# Design review: a minibinder for an Oscillospiraceae C_GCAxxG_C_C family protein

The target was a C_GCAxxG_C_C family protein from Oscillospiraceae.

Target sequence: MNRYEEKARAYFLSGYNCAQAVFLAFAEESGLDKNITLKIASSFGGGMGRLKEVCGALSGGFMAMGLLQGYYDAEDKDAKAAHYDSVHDVGEAFRAEYKTLLCRELLPGQTDEFKRPCIDYVGCAARLVSEKLNLN

Starting binder sequence: GEEEEEEEDEESLELYREMLERLLELLENGASNSELEEVLEEFEAVFEENYPDSYYYEVIEVFIALVEFGDKDVLREVVRQQLAFVFDQ

Co-folded model of the target and the binder:
């Protein structure tokens, strides 16, 4: 049982979008203000505001990776490379599970209806991030 | 076929509503983890037996995890939101 996975799924069920749900599950322990957390992630639901591009659950996971272990020094090329490698690894693991990163491909035939399969994508993204960051 | 699927969907949805109402009552009355687990495990068994492919069966597992982690405030809010979104819309 993975606490981050189940907390993210619970936040999704509470009505947060998929990006908000995943990001909040990690950010709540960081000290970042909850409203700031939710606002930052809000644009990425619906595969980036209904463009149905990158899965919002994965975007929320990448935000969590940035918040907790991201680089910030523009001159530190090694930190940038290491961070991108970690993000890339998580993205590839998600793709290995679901064959795609794209909302429109994860939800074929869906328009704007209730997105029940997204609870699985939210859970998976949170689990993959927690494992990559060595969190319980 | 299709009529049977719609009937099972309606039955599982009504069972889920019953669970949510019982959980909300318990949560608002300060029920123990054991009391919440007992209700959740009762409905888990019914869903496993009768509606094992139901979306609501997966949701029950999330609720069980919330109780195990001690996140009863989160569970109360999820139960309230599910009742509001699923049944009052």
């Amino acid at each position: 049982m993975n606490r981050y996975e189940e907390k993210a799924r619970a936040y999704f069920l509470s009505g947060y979008n998929c990006a908000q749900a995943v990001f909040l599950a990690f950010a709540e322990e960081s000290g970042l203000d909850k409203n700031i957390t939710l606002k930052i992630a809000s644009s990425f639901g619906g595969g980036m505001g209904r463009l149905k591009e990158v899965c919002g659950a994965l975007s929320g996971g990448f935000m969590a990776m940035g918040l907790l272990q991201g680089y910030y020094d523009a001159e530190d090329k090694d930190a940038k490379a290491a961070h991108y490698d970690s993000v890339h690894d998580v993205g590839e693991a998600f793709r290995a599970e679901y064959k795609t990163l794209l909302c429109r491909e994860l939800l074929p035939g869906q328009t704007d209806e209730f997105k029940r399969p997204c609870i699985d994508y939210v859970g998976c993204a949170a689990r993959l991030v927690s494992e990559k960051l060595n969190l319980n | 076929g299709e009529e049977e699927e719609e009937e099972e969907d309606e039955e599982s949805l009504e069972l889920y509503r019953e669970m949510l109402e019982r959980l909300l009552e318990l949560l608002e009355n300060g029920a123990s983890n054991s009391e919440l687990e007992e209700v959740l495990e009762e409905f888990e068994a019914v869903f496993e037996e009768n509606y094992p492919d139901s979306y609501y069966y997966e949701v029950i597992e999330v609720f069980i995890a919330l109780v195990e982690f001690g996140d009863k405030d989160v569970l109360r809010e999820v139960v309230r939101q599910q009742l509001a979104f699923v049944f009052d819309q």

Every structure and every effect on binding described here came from a prediction model, and none was measured.

## Helix 3 and the target's N-terminus

The first trial made the binder replacement A65->F, which was predicted to lower affinity relative to the parent sequence (the best design so far, here the starting one). A65, in the binder's helix 3, had rested against target M1 and E6. With phenylalanine there, the model could not place the binder reliably. A ring probably needed more room than this close approach allowed, and the replacement was dropped.

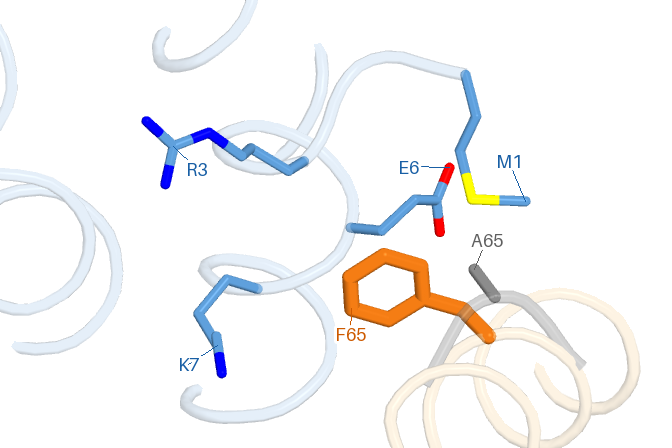
Binder replacement A65->F near target M1, R3, E6 and K7, with the old side chain in gray, the new one in orange and target residues in blue. Each close-up shows one of several predicted models, with close polar atoms joined by dashes; the text goes by what most predictions agree on, which may be fewer bonds.

Modelling F69->N suggested poorer binding, so the parent sequence stayed. One helical turn beyond A65, the binder's F69 had lain across target M1, N2, R3 and E6, and the variant had no dependable pose. An aromatic ring can cover backbone and the nonpolar stems of charged residues, which a short polar amide presumably did less well.

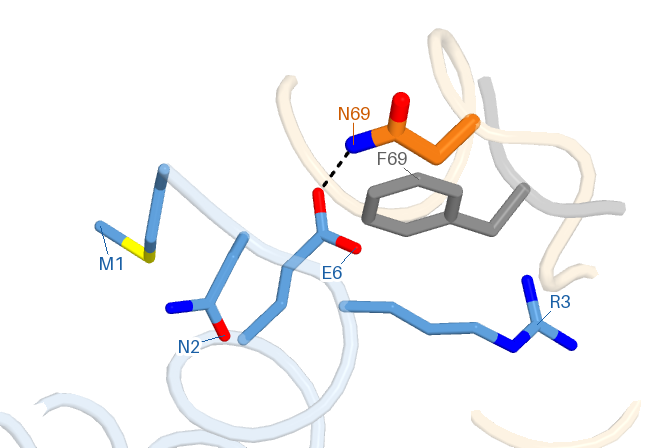
F69->N beside target M1, N2, R3 and E6.

## Helix 3 at the target's 114–116 loop

The Y55->G variant was predicted to associate far less readily than the parent sequence and was discarded. At the opposite end of helix 3, Y55 had leaned on target F114 and R116, both good partners for an aromatic ring. Without it, the binder's position became uncertain. Glycine removed that surface and may also have loosened the start of the helix.

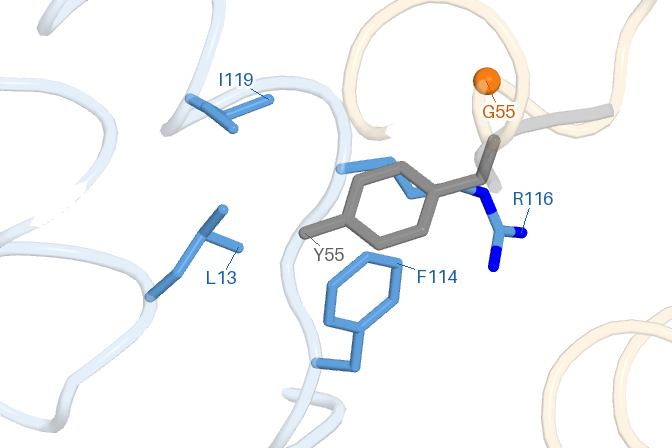
Y55->G with target L13, F114, R116 and I119.

## Helix 4 and target residues 13–14

K72->R pushed predicted binding sharply downward and was not kept. K72, in the binder's helix 4, had made no lasting contact with the target, and arginine preserved its charge, yet the variant could not be docked with confidence. The contacts did not explain this result.

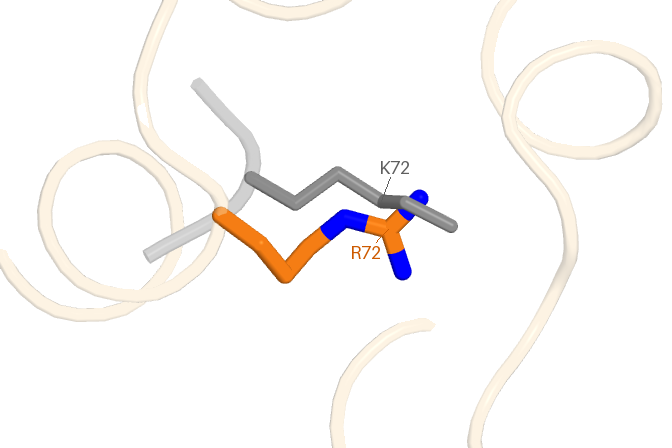
K72->R, with the variant laid onto the earlier design's pose and no target residue near enough to draw.

Variant Q81->G was predicted to be strongly affinity-enhancing and became the parent sequence. Q81, further along helix 4, had pressed against target S14, whereas glycine only grazed L13 and S14. Elsewhere, binder E77 gained a hydrogen bond and packing with target Y16, and binder L66 reached target K7. In exchange, binder V62 lost touch with target L13, F69 with target E6, and D71 gave up its salt bridge to target K7. The glutamine may have been propping helix 4 away from the target, so that removing it let the binder settle differently despite glycine's usual cost in a helix.

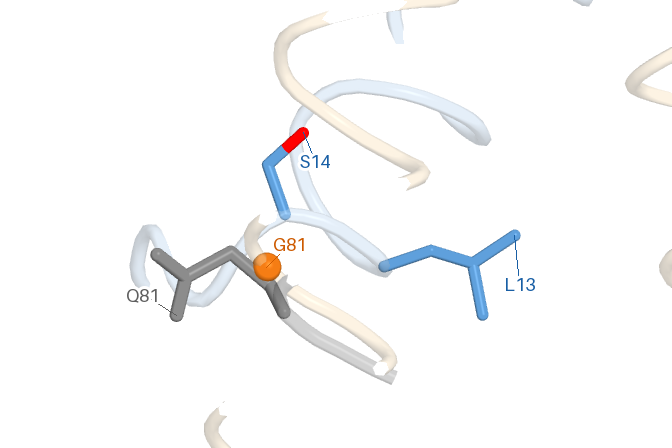
Q81->G opposite target L13 and S14.

Modelling Q82->F suggested much poorer binding, and the glutamine stayed. The binder's Q82 had packed against target L13 and hydrogen-bonded to its backbone. No reliable complex emerged with phenylalanine. Although a ring might seem a good neighbour for leucine, it could not supply that hydrogen bond, a likely reason for the decline.

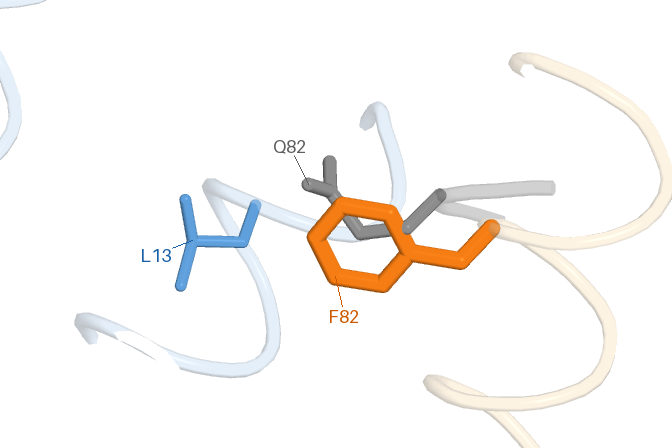
Q82->F next to target L13.

## The middle of helix 3

The V62->I variant was predicted to associate about as readily as the parent sequence, which was retained. Binder V62 had sat against target R9 and A10, and isoleucine did the same. Both side chains are nonpolar and β-branched, and the extra carbon apparently fitted without adding anything useful.

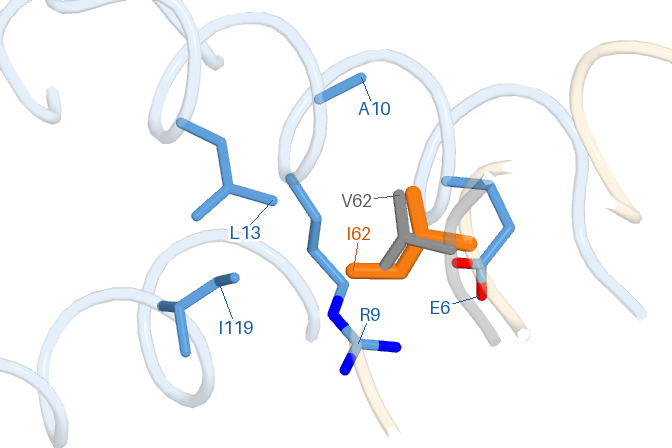
V62->I among target E6, R9, A10, L13 and I119.

V62->A drove predicted binding steeply downward and was rejected. The valine's contacts with target R9 and A10 gave way to an uncertain pose. Given that isoleucine was tolerated, alanine was probably too small to fill the space between the two helices.

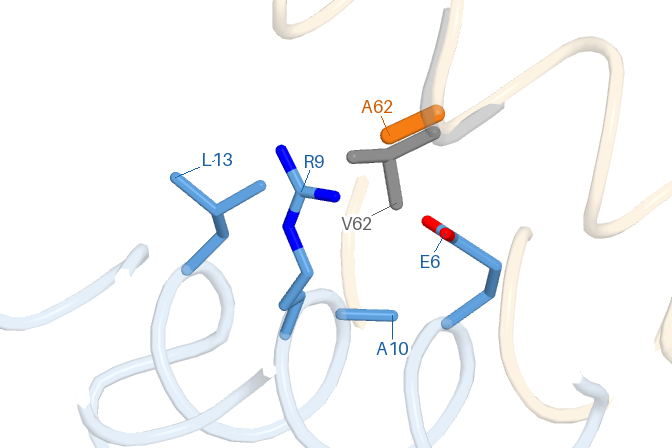
V62->A, laid onto the earlier design's pose, with target E6, R9, A10 and L13.

## Helix 1 and the contact face of helices 3 and 4

Variant M19->T was predicted to enhance affinity and was carried forward alongside Q81->G. Neither methionine nor threonine at this position in the binder's helix 1 touched the target consistently. An indirect effect through the binder's fold was possible, but the contacts offered no explanation.

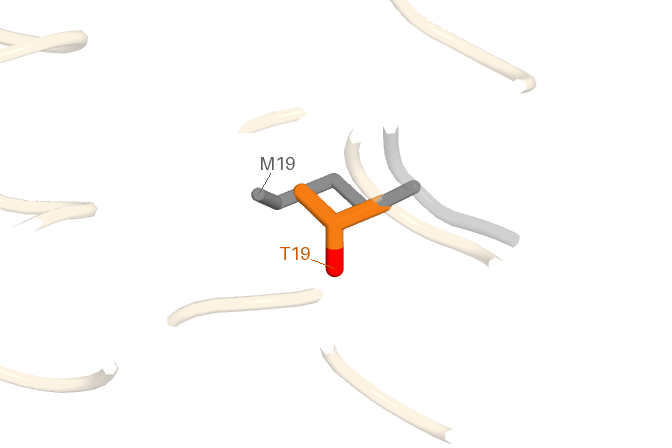
M19->T, with no target residue close enough to be drawn.

Modelling E77->F suggested far weaker binding, so the parent sequence stood. In helix 4, E77 had packed against target Y16, hydrogen-bonded to it and formed a salt bridge with target K34. The phenylalanine variant had no trustworthy pose. A ring could in principle pack with tyrosine, but it offered neither a hydrogen-bond acceptor nor a negative charge, which suggested that the carboxylate was what suited this site.

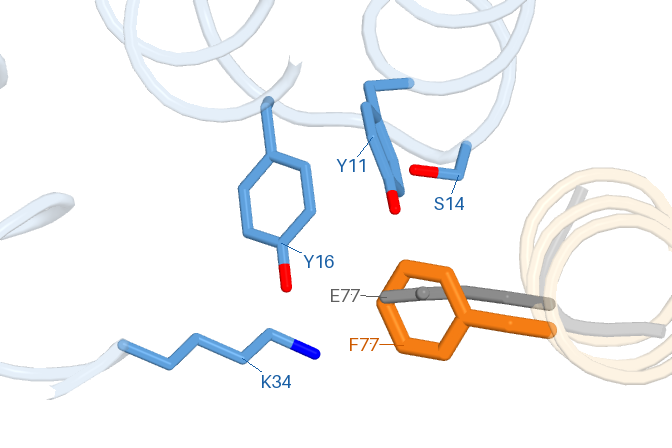
E77->F with target Y11, S14, Y16 and K34.

The L26->M variant was expected to bind about as well as the parent sequence and was not adopted. This helix 1 position had no persistent target contact with either residue, and exchanging similarly sized hydrophobic side chains probably disturbed little.

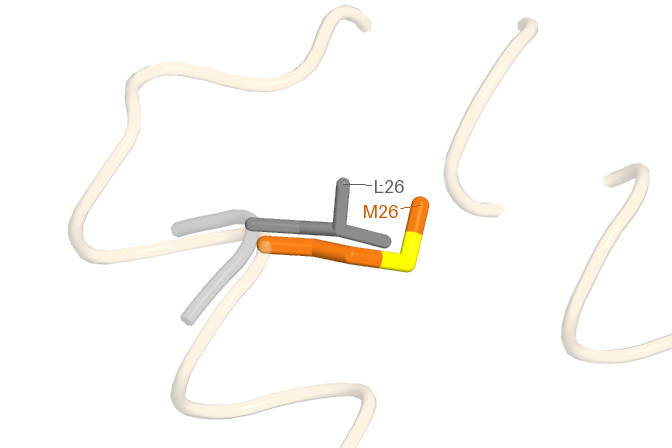
L26->M, with no target residue in drawing range.

E4->H left predicted binding essentially where it was, and it too was set aside. E4, near the binder's N-terminus, had not engaged the target in any steady way. Histidine just brushed target R116, apparently too lightly to matter.

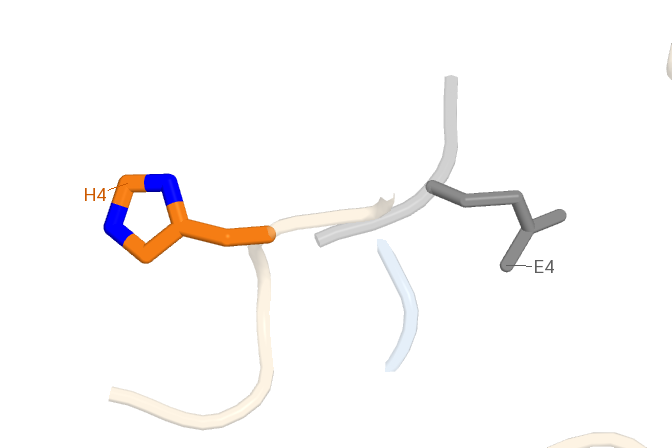
E4->H, with the old binder laid onto the new pose and no target residue near enough to show.

Variant V62->E was predicted to be strongly affinity-lowering and was discarded. Valine had packed against target R9 and A10, while the glutamate variant could not be positioned with any certainty. The nearby arginine might have offered a salt bridge, but a carboxylate was probably a poor fit against A10 and close to the target's acidic E6. Together, the replacements at binder position 62 pointed to a need for nonpolar bulk.

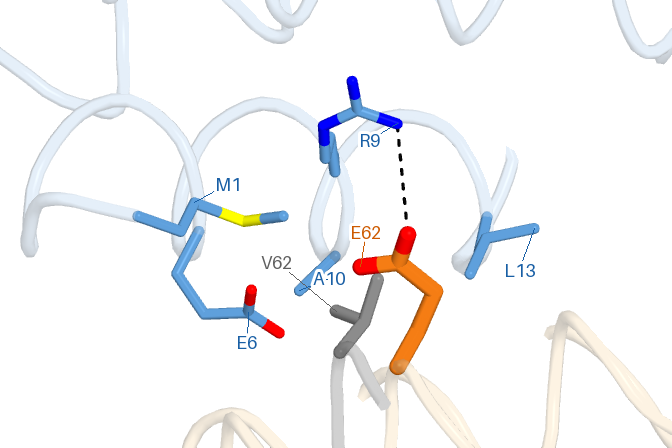
V62->E among target M1, E6, R9, A10 and L13.

Modelling Q82->W suggested much weaker binding, and the replacement was dropped. Glutamine had again provided packing and a backbone hydrogen bond at target L13, and the tryptophan variant, like the phenylalanine one, yielded no convincing pose. Tryptophan has a hydrogen-bond donor, but its large, rigid ring probably could not present it as a flexible amide did.

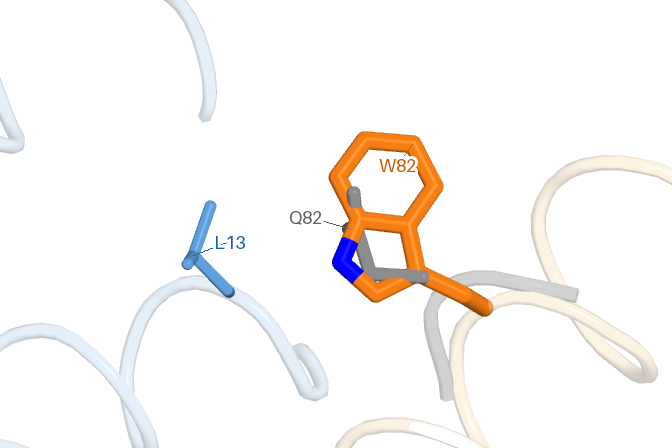
Q82->W next to target L13.

The E2->P variant was predicted to associate as readily as the parent sequence, which remained unchanged. Binder position 2 made no steady target contact before or after. Proline is often tolerated at the very start of a helix, where it interrupts little backbone hydrogen bonding.

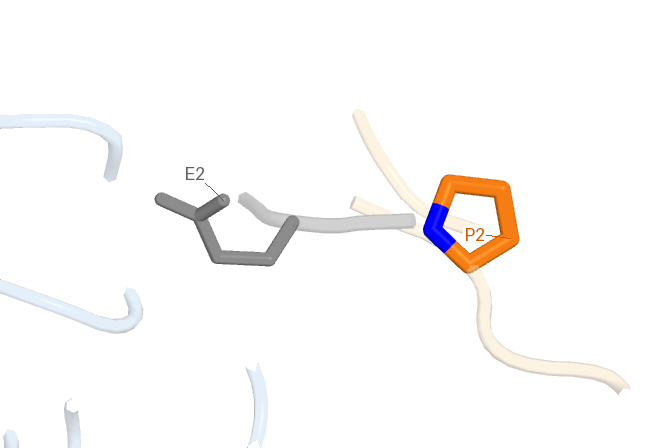
E2->P, with the old binder laid onto the new pose and no target residue close enough to draw.

## Helices 3 and 4 along the target's N-terminal helix

V78->A moved predicted binding upward and joined Q81->G and M19->T in the parent sequence. In helix 4, V78 had packed against target A10 and L13, with a backbone hydrogen bond to target S14. Alanine kept the A10 contact and the hydrogen bond but no longer reached L13. Further away, binder D53 and S54 gained backbone hydrogen bonds with target R116, and binder Y55 gained packing with target K115, while binder E68 lost contact with target M1. As at position 81, a smaller side chain may have let the binder sit more favorably, here engaging the target's loop more fully. Alanine also suits a helix better than valine does.

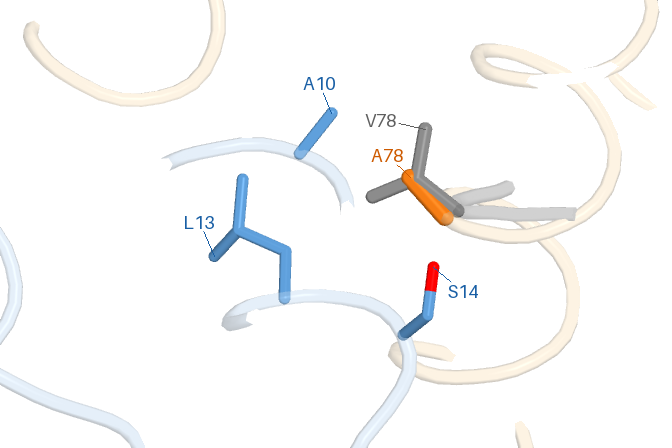
V78->A facing target A10, L13 and S14.

F69->N, tried again on this updated parent sequence, was predicted to lower affinity and was not kept. This time the contacts could be compared. Phenylalanine had covered target M1, N2, R3 and E6, whereas asparagine made only a hydrogen bond to E6. Packing was also lost along helix 3, between binder A65 and target M1, binder V62 and target A10, and binder Y55 and target I119. The ring therefore seemed to help seat the whole helix, a role the new hydrogen bond did not fill.

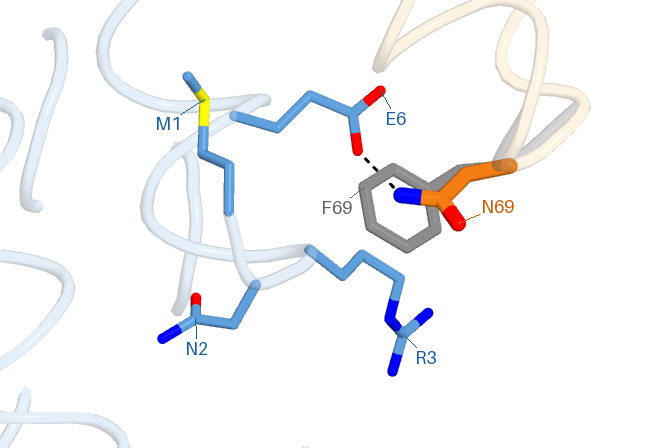
F69->N on the updated parent sequence, beside target M1, N2, R3 and E6.

## The resulting design

The best design carried M19->T/V78->A/Q81->G. It was predicted to bind far better than the starting design, and its interface was modelled with confidence.

Final binder sequence: GEEEEEEEDEESLELYRETLERLLELLENGASNSELEEVLEEFEAVFEENYPDSYYYEVIEVFIALVEFGDKDVLREAVRGQLAFVFDQ

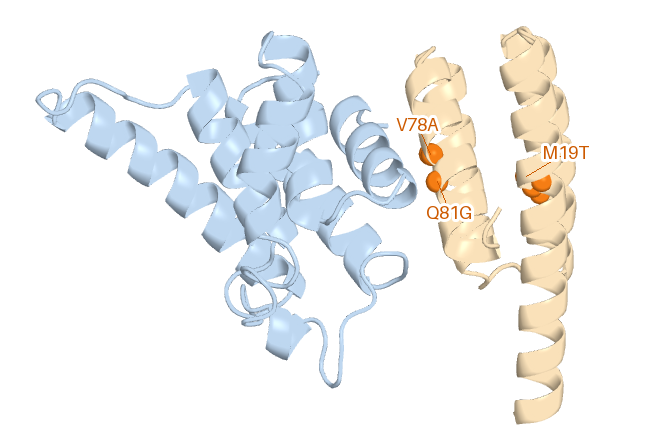
The whole final complex, with the target in pale blue, the binder in pale orange and the side chains that differ from the start as orange spheres.

## What the target wants from a binder

The predictions favored a binder that laid helices 3 and 4 along the target's N-terminal helix and reached its 114–116 loop. On helix 3, they favored an aromatic residue at each end, with Y55 at the loop and F69 over the target's N-terminus. Between these, position 62 did best with valine or isoleucine against target R9 and A10, and position 65 did better with alanine than with phenylalanine.

On helix 4, they favored small residues at 78 and 81, facing target A10, L13 and S14. Beside those they favored polar side chains with specific partners: E77 for target Y16 and K34, and Q82 for the backbone of target L13. The final model also paired binder E58 with target R116 and D71 with target R3, and packed binder V59, L66, V74 and F85 against the target, but no trial tested those positions.

The replacements to avoid, by these predictions, were aromatic rings at binder positions 65, 77 and 82, a smaller or acidic residue at 62, and loss of the rings at 55 and 69. Positions without target contacts were often neutral, but threonine was favored at 19 and arginine was strongly disfavored at 72, so even those would need checking.